Researcher: The target is ferrous iron transport protein A from Clostridia, with this sequence: MVTNTVFSKYNDTVYIRAKERTALEHKKSLAFLPVGEKARVLSVENEGNMKRRLQDLGVIRDTEIGCVLDSISGDIKVYMIRGAYIAIRKSDAEQILLK

The starting design is a minibinder of 69 residues: SRKERRRRFKATAKELIRRLKKYLRKKGLPDDLSLQLEDENGEVYDFDPDGEEVPDGTLLVIRPKPPPQ

How does it sit on the target?

Modeller: Every structure and outcome here is a computational prediction, and none comes from an assay. The binder's first helix lays Phe9, Thr12, Leu16, Leu20 and Leu24 across a largely hydrophobic target surface that includes Leu69, Ile76, Val78 and Tyr85. On the same helix, Arg8 forms a salt bridge with target Asp75, and Arg19 hydrogen-bonds to the backbone of target Asp70.

The binder's third strand pairs with a target strand, backbone to backbone, Leu60 with Ala87 and Ile62 with Tyr85. Binder Leu59 and Val61 meet Met50 and Leu57 on a target helix, where Arg53 also forms a salt bridge with binder Glu38. This design is the initial running best, and each mutant is built on and compared with the running best at that point.

Researcher: What does L16F/R19A do?

Modeller: It is predicted to impair binding severely. In the binder's first helix, Leu16 rests against target Ser71, Ile76 and Val78, while Arg19 bonds to the Asp70 backbone. Phenylalanine adds bulk and alanine cannot make that bond. The mutant has no reliable placement on the target, and either mutation could be responsible.

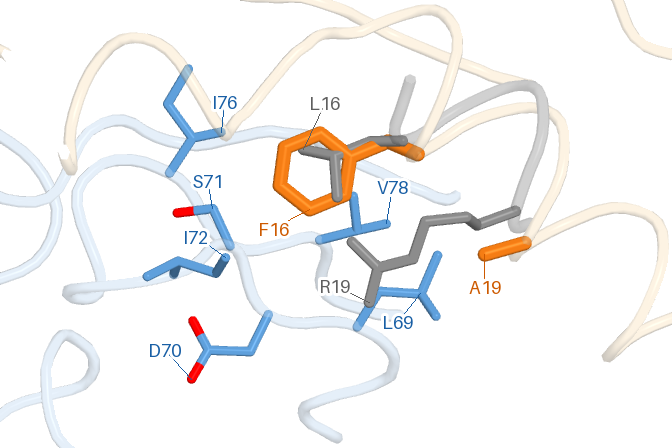
L16F/R19A near target Asp70, Ser71, Ile76 and Val78, with old side chains in gray, new ones in orange and target residues in blue. Throughout, dashed lines are the polar contacts of just the one model drawn; a bond that most other predictions lack is treated as absent in the text.

Researcher: And F9V/L16Q?

Modeller: This is a much poorer predicted binder, with no dependable pose. Phe9 and Leu16 both cover target Ile76. Shrinking the first and making the second polar plausibly strips away hydrophobic contact, though their shares can't be separated.

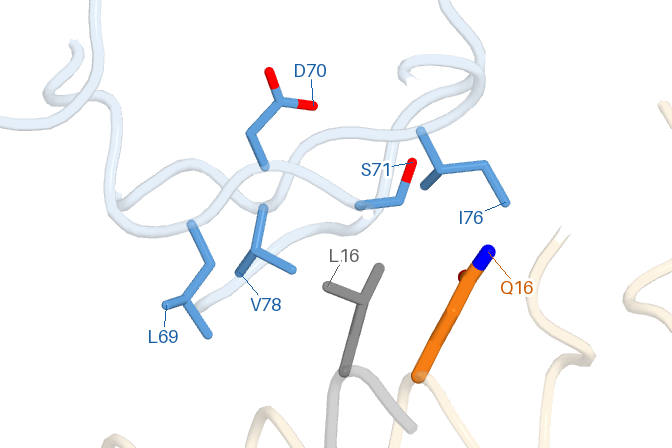
L16Q laid onto the earlier design's pose, beside target Ser71, Ile76 and Val78.

Researcher: How does L24Y/E40G fare?

Modeller: It is expected to reduce affinity sharply. Binder Leu24, further along the helix, leans on target Tyr85, and Glu40, in a loop, makes a backbone hydrogen bond to target Asn49. Tyrosine may crowd the first site, or glycine may loosen the loop, but the mutant's position is too uncertain to tell.

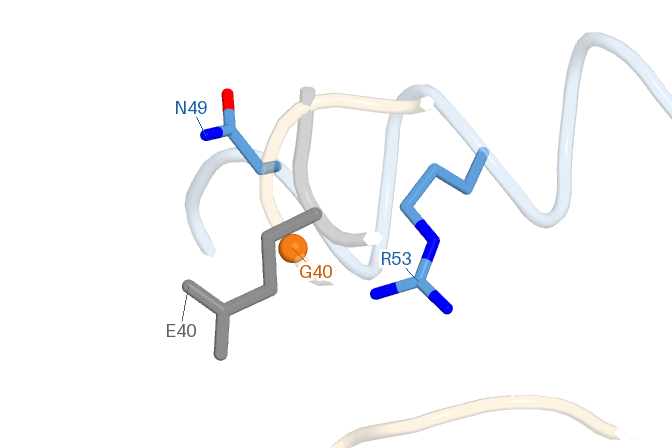
E40G with target Asn49 and Arg53.

Researcher: What about L16K/G57Y?

Modeller: The pair is predicted to be strongly deleterious, and no convincing complex emerges. Lysine brings a charge to where Leu16 meets target Ile76 and Val78, which would be costly to bury. Tyrosine replaces a loop glycine that only grazes target Met50 and Arg89, and might strain that loop as well.

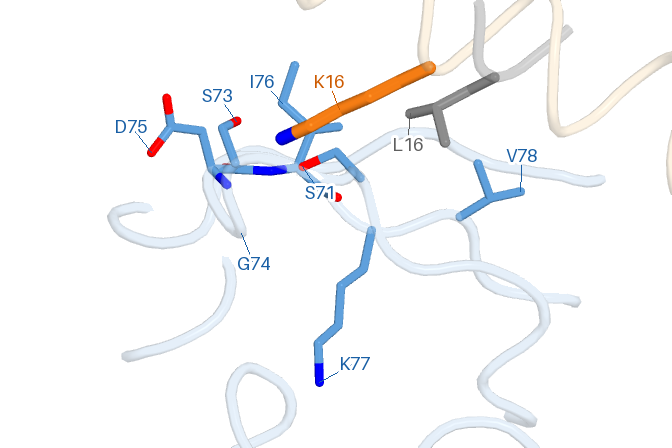
L16K superimposed on the earlier design's pose, near target Ser71, Ile76 and Val78.

Researcher: What happens with I62V?

Modeller: It is expected to be a weaker binder. Ile62, in the third strand, holds target Tyr85 through both backbone hydrogen bonding and side-chain packing. Valine is one carbon smaller and may fill the space less well, although the pose is too doubtful to show that.

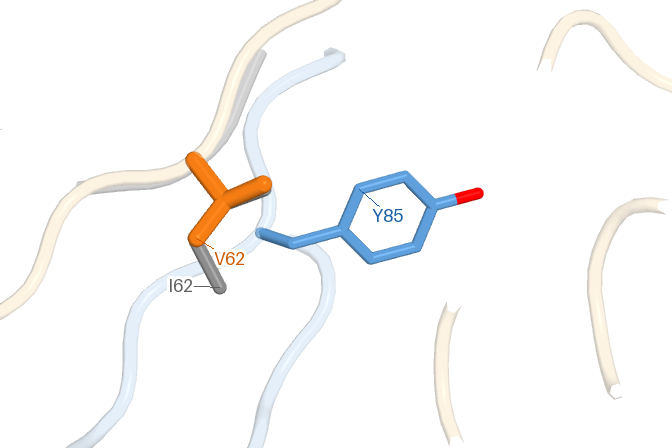
I62V beside target Tyr85.

Researcher: And L16F/L60Y?

Modeller: Predicted binding is greatly impaired. Binder Leu16 sits on target Ile76 and Val78, and Leu60 lies against Ala87 in the strand pairing. Putting aromatic rings at both could overfill the interface, but there is no trustworthy pose in which to check.

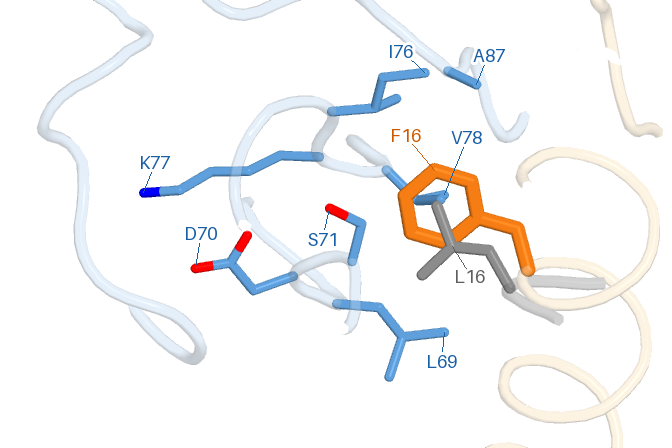
L16F among target Leu69, Ser71, Ile76, Val78 and Ala87.

Researcher: How does L60I compare?

Modeller: It is a poorer predicted binder. Ile60 keeps the backbone hydrogen bond with target Ala87 but loses the side-chain packing that leucine has there. The two residues are the same size, so shape probably matters: isoleucine branches closer to the backbone and presents its bulk differently.

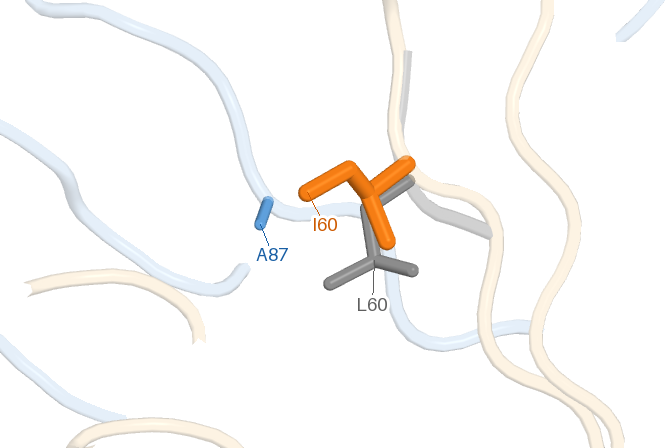
L60I next to target Ala87.

Researcher: What is the prediction for L16F/D56N?

Modeller: Affinity is expected to fall steeply, and the binder finds no clear seat. Binder Asp56 is a loop residue that only brushes target Arg89, so asparagine might remove a little electrostatic attraction. L16F is the likelier culprit, since it sits amid the helix's contacts and fares badly with different partners, but it never appears alone.

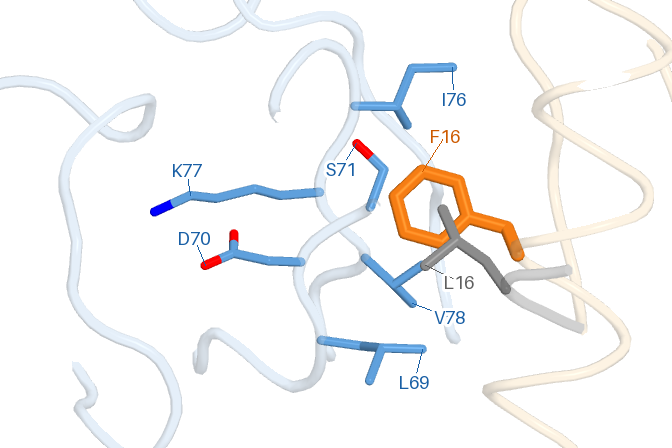
L16F facing target Leu69, Ser71, Ile76 and Val78.

Researcher: And F9D/L20Q?

Modeller: That mutant is expected to be a far weaker binder. On the binder helix, Phe9 lies against target Ile76 and Arg89, and Leu20 against Leu69 and Tyr85. Both become polar, presumably leaving those surfaces poorly covered. Aspartate could in principle pair with Arg89, but no credible pose supports that.

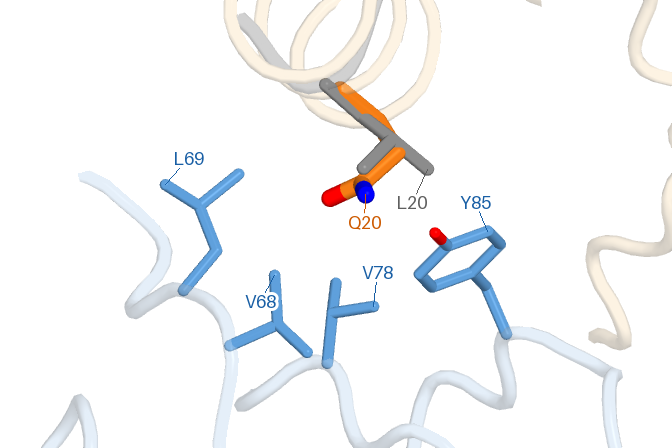
L20Q near target Val68, Leu69, Val78 and Tyr85.

Researcher: What does G42Q bring?

Modeller: It is predicted to be neutral. Gly42, in the binder's second strand, has no lasting contact with the target. Glutamine reaches target Arg53 and hydrogen-bonds to target Asp56, but exposed polar contacts may gain little over contact with water. The starting design remains the running best.

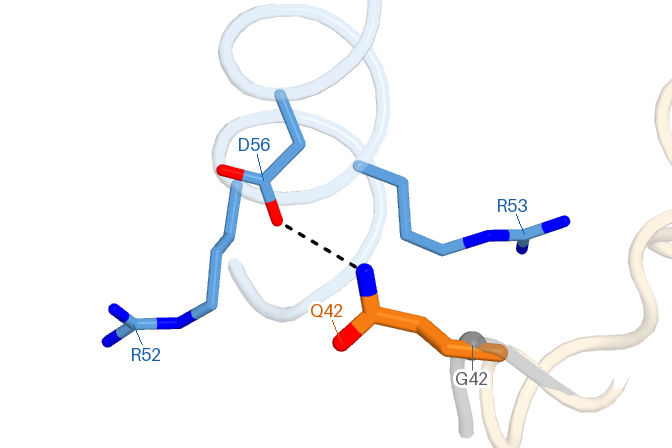
G42Q with target Arg52, Arg53 and Asp56.

Researcher: What about L20R?

Modeller: This mutation is predicted to be highly deleterious, leaving the binding mode unresolved. Leu20 nestles against target Leu69 and Tyr85, and arginine is both longer and charged. With nothing else changed, the result suggests that this spot needs a nonpolar side chain.

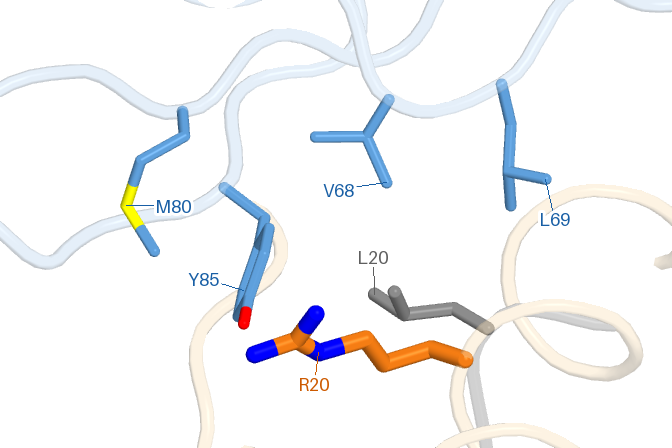
L20R placed on the earlier design's pose, near target Val68, Leu69, Met80 and Tyr85.

Researcher: How does L16W/V61P come out?

Modeller: It is a far poorer predicted binder, without a settled pose. Tryptophan may be too large for the space Leu16 occupies by target Ile76 and Val78. Proline replaces a valine that touches target Leu57, and could distort the binder's third strand right between the paired residues. Either might be enough.

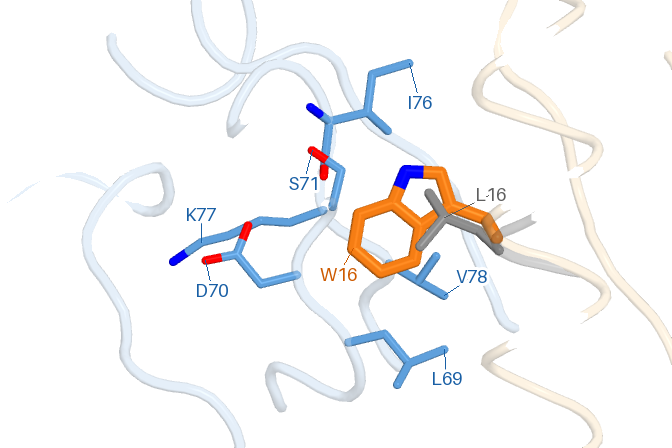
L16W beside target Leu69, Ser71, Ile76 and Val78.

Researcher: And Y23L?

Modeller: It is predicted to improve binding greatly, and becomes the running best. Tyr23, in the first helix, has no consistent target contact, and Leu23 only skims target Val68. So light a touch doesn't explain the size of the gain. Leucine favors helices and may help this one settle, but that is conjecture.

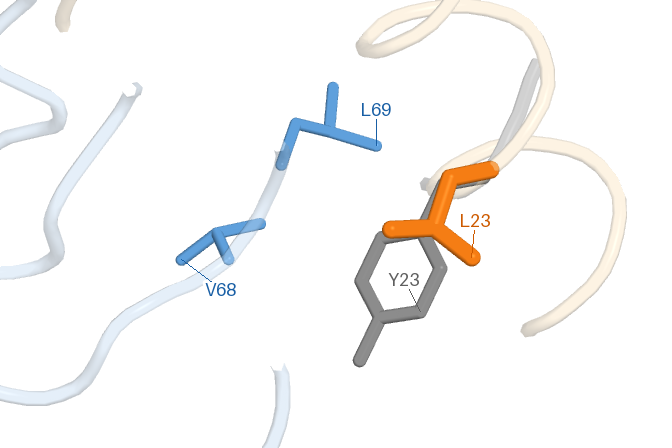
Y23L near target Val68 and Leu69.

Researcher: What does E38V/T58F do on that background?

Modeller: It is expected to enhance affinity. In the running best, Glu38 of the first strand makes a backbone hydrogen bond to target Arg53, whereas Val38 packs against that arginine, whose long side chain offers nonpolar surface. Loop residue Thr58 only grazes target Arg53 and Arg89, while Phe58 lies against Asn49 and Met50. Added packing is a reasonable explanation, though neither mutation can be credited alone. Both join Y23L in the running best.

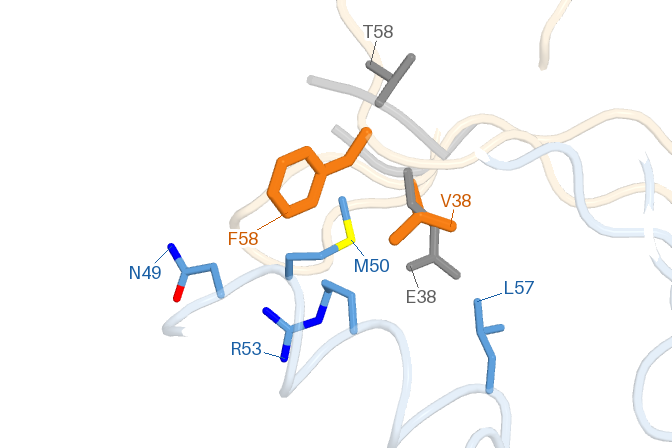
E38V/T58F with target Asn49, Met50, Arg53 and Leu57.

Researcher: What about R19Q?

Modeller: It is expected to reduce affinity drastically, and the mutant can't be placed with any assurance. Binder Arg19 lies along target Leu69 and hydrogen-bonds to the Asp70 backbone. Glutamine can donate hydrogen bonds too, but is shorter and uncharged, so arginine's reach or charge probably matters. That would also fit the earlier mutant carrying R19A.

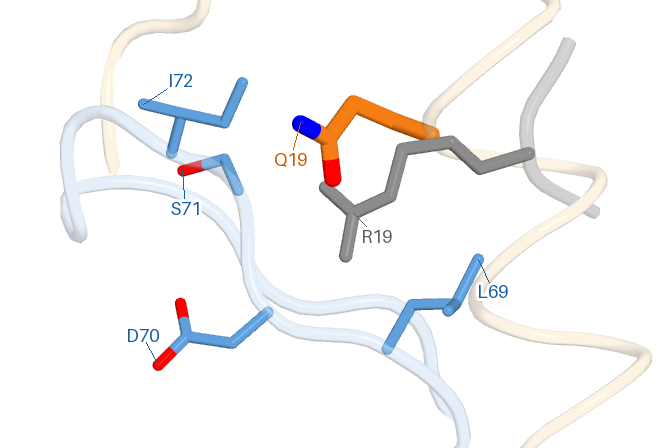
R19Q overlaid on the earlier design's pose, near target Leu69, Asp70, Ser71 and Ile72.

Researcher: How does A13L fare?

Modeller: This mutant is expected to be a stronger binder. Ala13, in the first helix, makes no steady contact, but leucine reaches target Ile76 and seems to extend the hydrophobic cover there. Binder Phe58 loses its packing on target Met50, yet the balance is favorable, and A13L is carried into the running best.

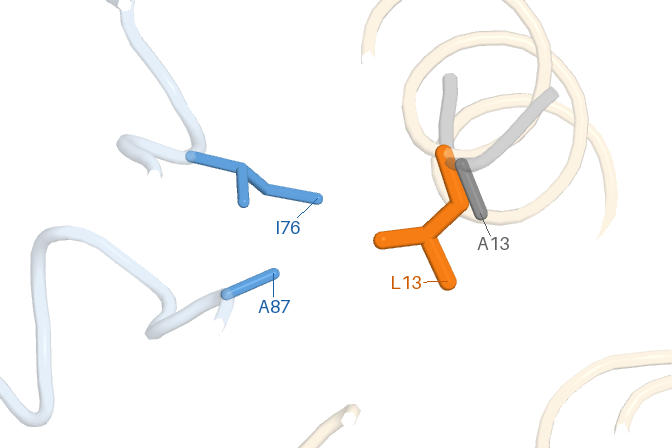
A13L with target Ile76 and Ala87.

Researcher: And I62V in this design?

Modeller: Here it is predicted to impair binding severely. Val62 retains both the backbone hydrogen bond and the packing with target Tyr85, so the contacts don't account for the loss. A looser fit is possible, and would be consistent with the same mutation's effect on the starting design.

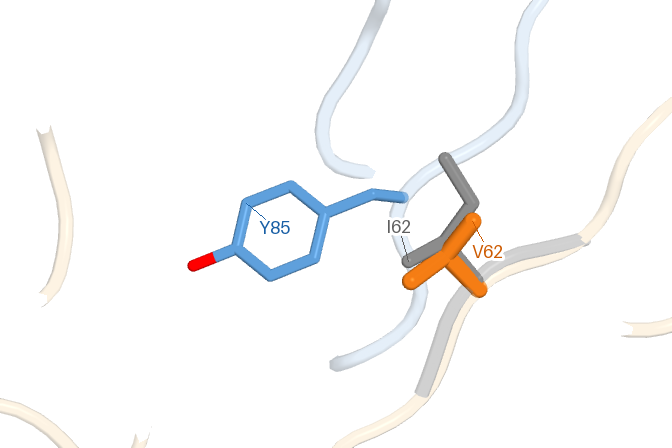
I62V against target Tyr85.

Researcher: What does N41D do?

Modeller: Predicted binding is essentially unchanged. Asn41, in a binder loop, has only a glancing contact with target Asn49, and aspartate makes no stable one. The position appears peripheral, and the mutation is not kept.

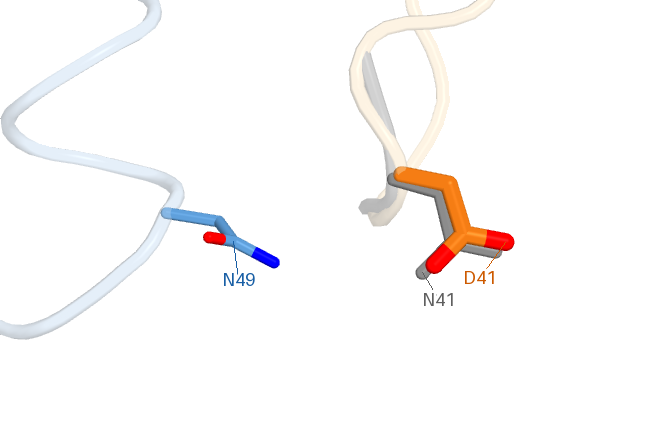
N41D near target Asn49.

Researcher: Which design is best overall?

Modeller: The one carrying A13L/Y23L/E38V/T58F, a far better predicted binder than the start, with a confidently modelled interface: SRKERRRRFKATLKELIRRLKKLLRKKGLPDDLSLQLVDENGEVYDFDPDGEEVPDGFLLVIRPKPPPQ

It keeps the strand pairing and the helix's hydrophobic contacts. Binder Phe58 now rests on target Ile76 and Arg89, while Leu59 meets target Met50, Leu54 and Ile88. Binder Glu15 bonds to the backbone of target Ile72, and the backbones of Asp39 and Gly57 bond to target Arg53.

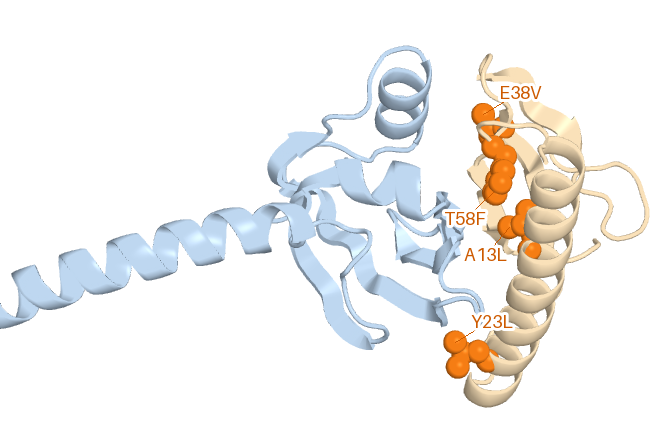
The whole final complex, with the target pale blue, the binder pale orange and the side chains that differ from the start as orange spheres.

Researcher: So what does this target want from a binder?

Modeller: The predictions favor a helix with a hydrophobic face over target Leu69, Ile76, Val78 and Tyr85. That means leucine at binder positions 13 and 20, along with Phe9, Leu16 and Leu24, although the evidence for those last three comes only from double mutants. Position 19 calls for arginine, reaching the target's Asp70 backbone. Leucine is strongly preferred to tyrosine at 23, despite making little contact.

They also favor a strand paired with target Tyr85 and Ala87, with leucine at binder position 60 and isoleucine at 62. Nearby, valine at 38 and phenylalanine at 58 are favored as a pair, adding nonpolar packing.

They argue against charged or polar replacements on the helix's hydrophobic face, shortening Arg19, and probably aromatic bulk at 16. Even conservative swaps at 60 and 62 reduce predicted affinity, while the polar changes at 41 and 42, on the rim of the interface, make no appreciable difference.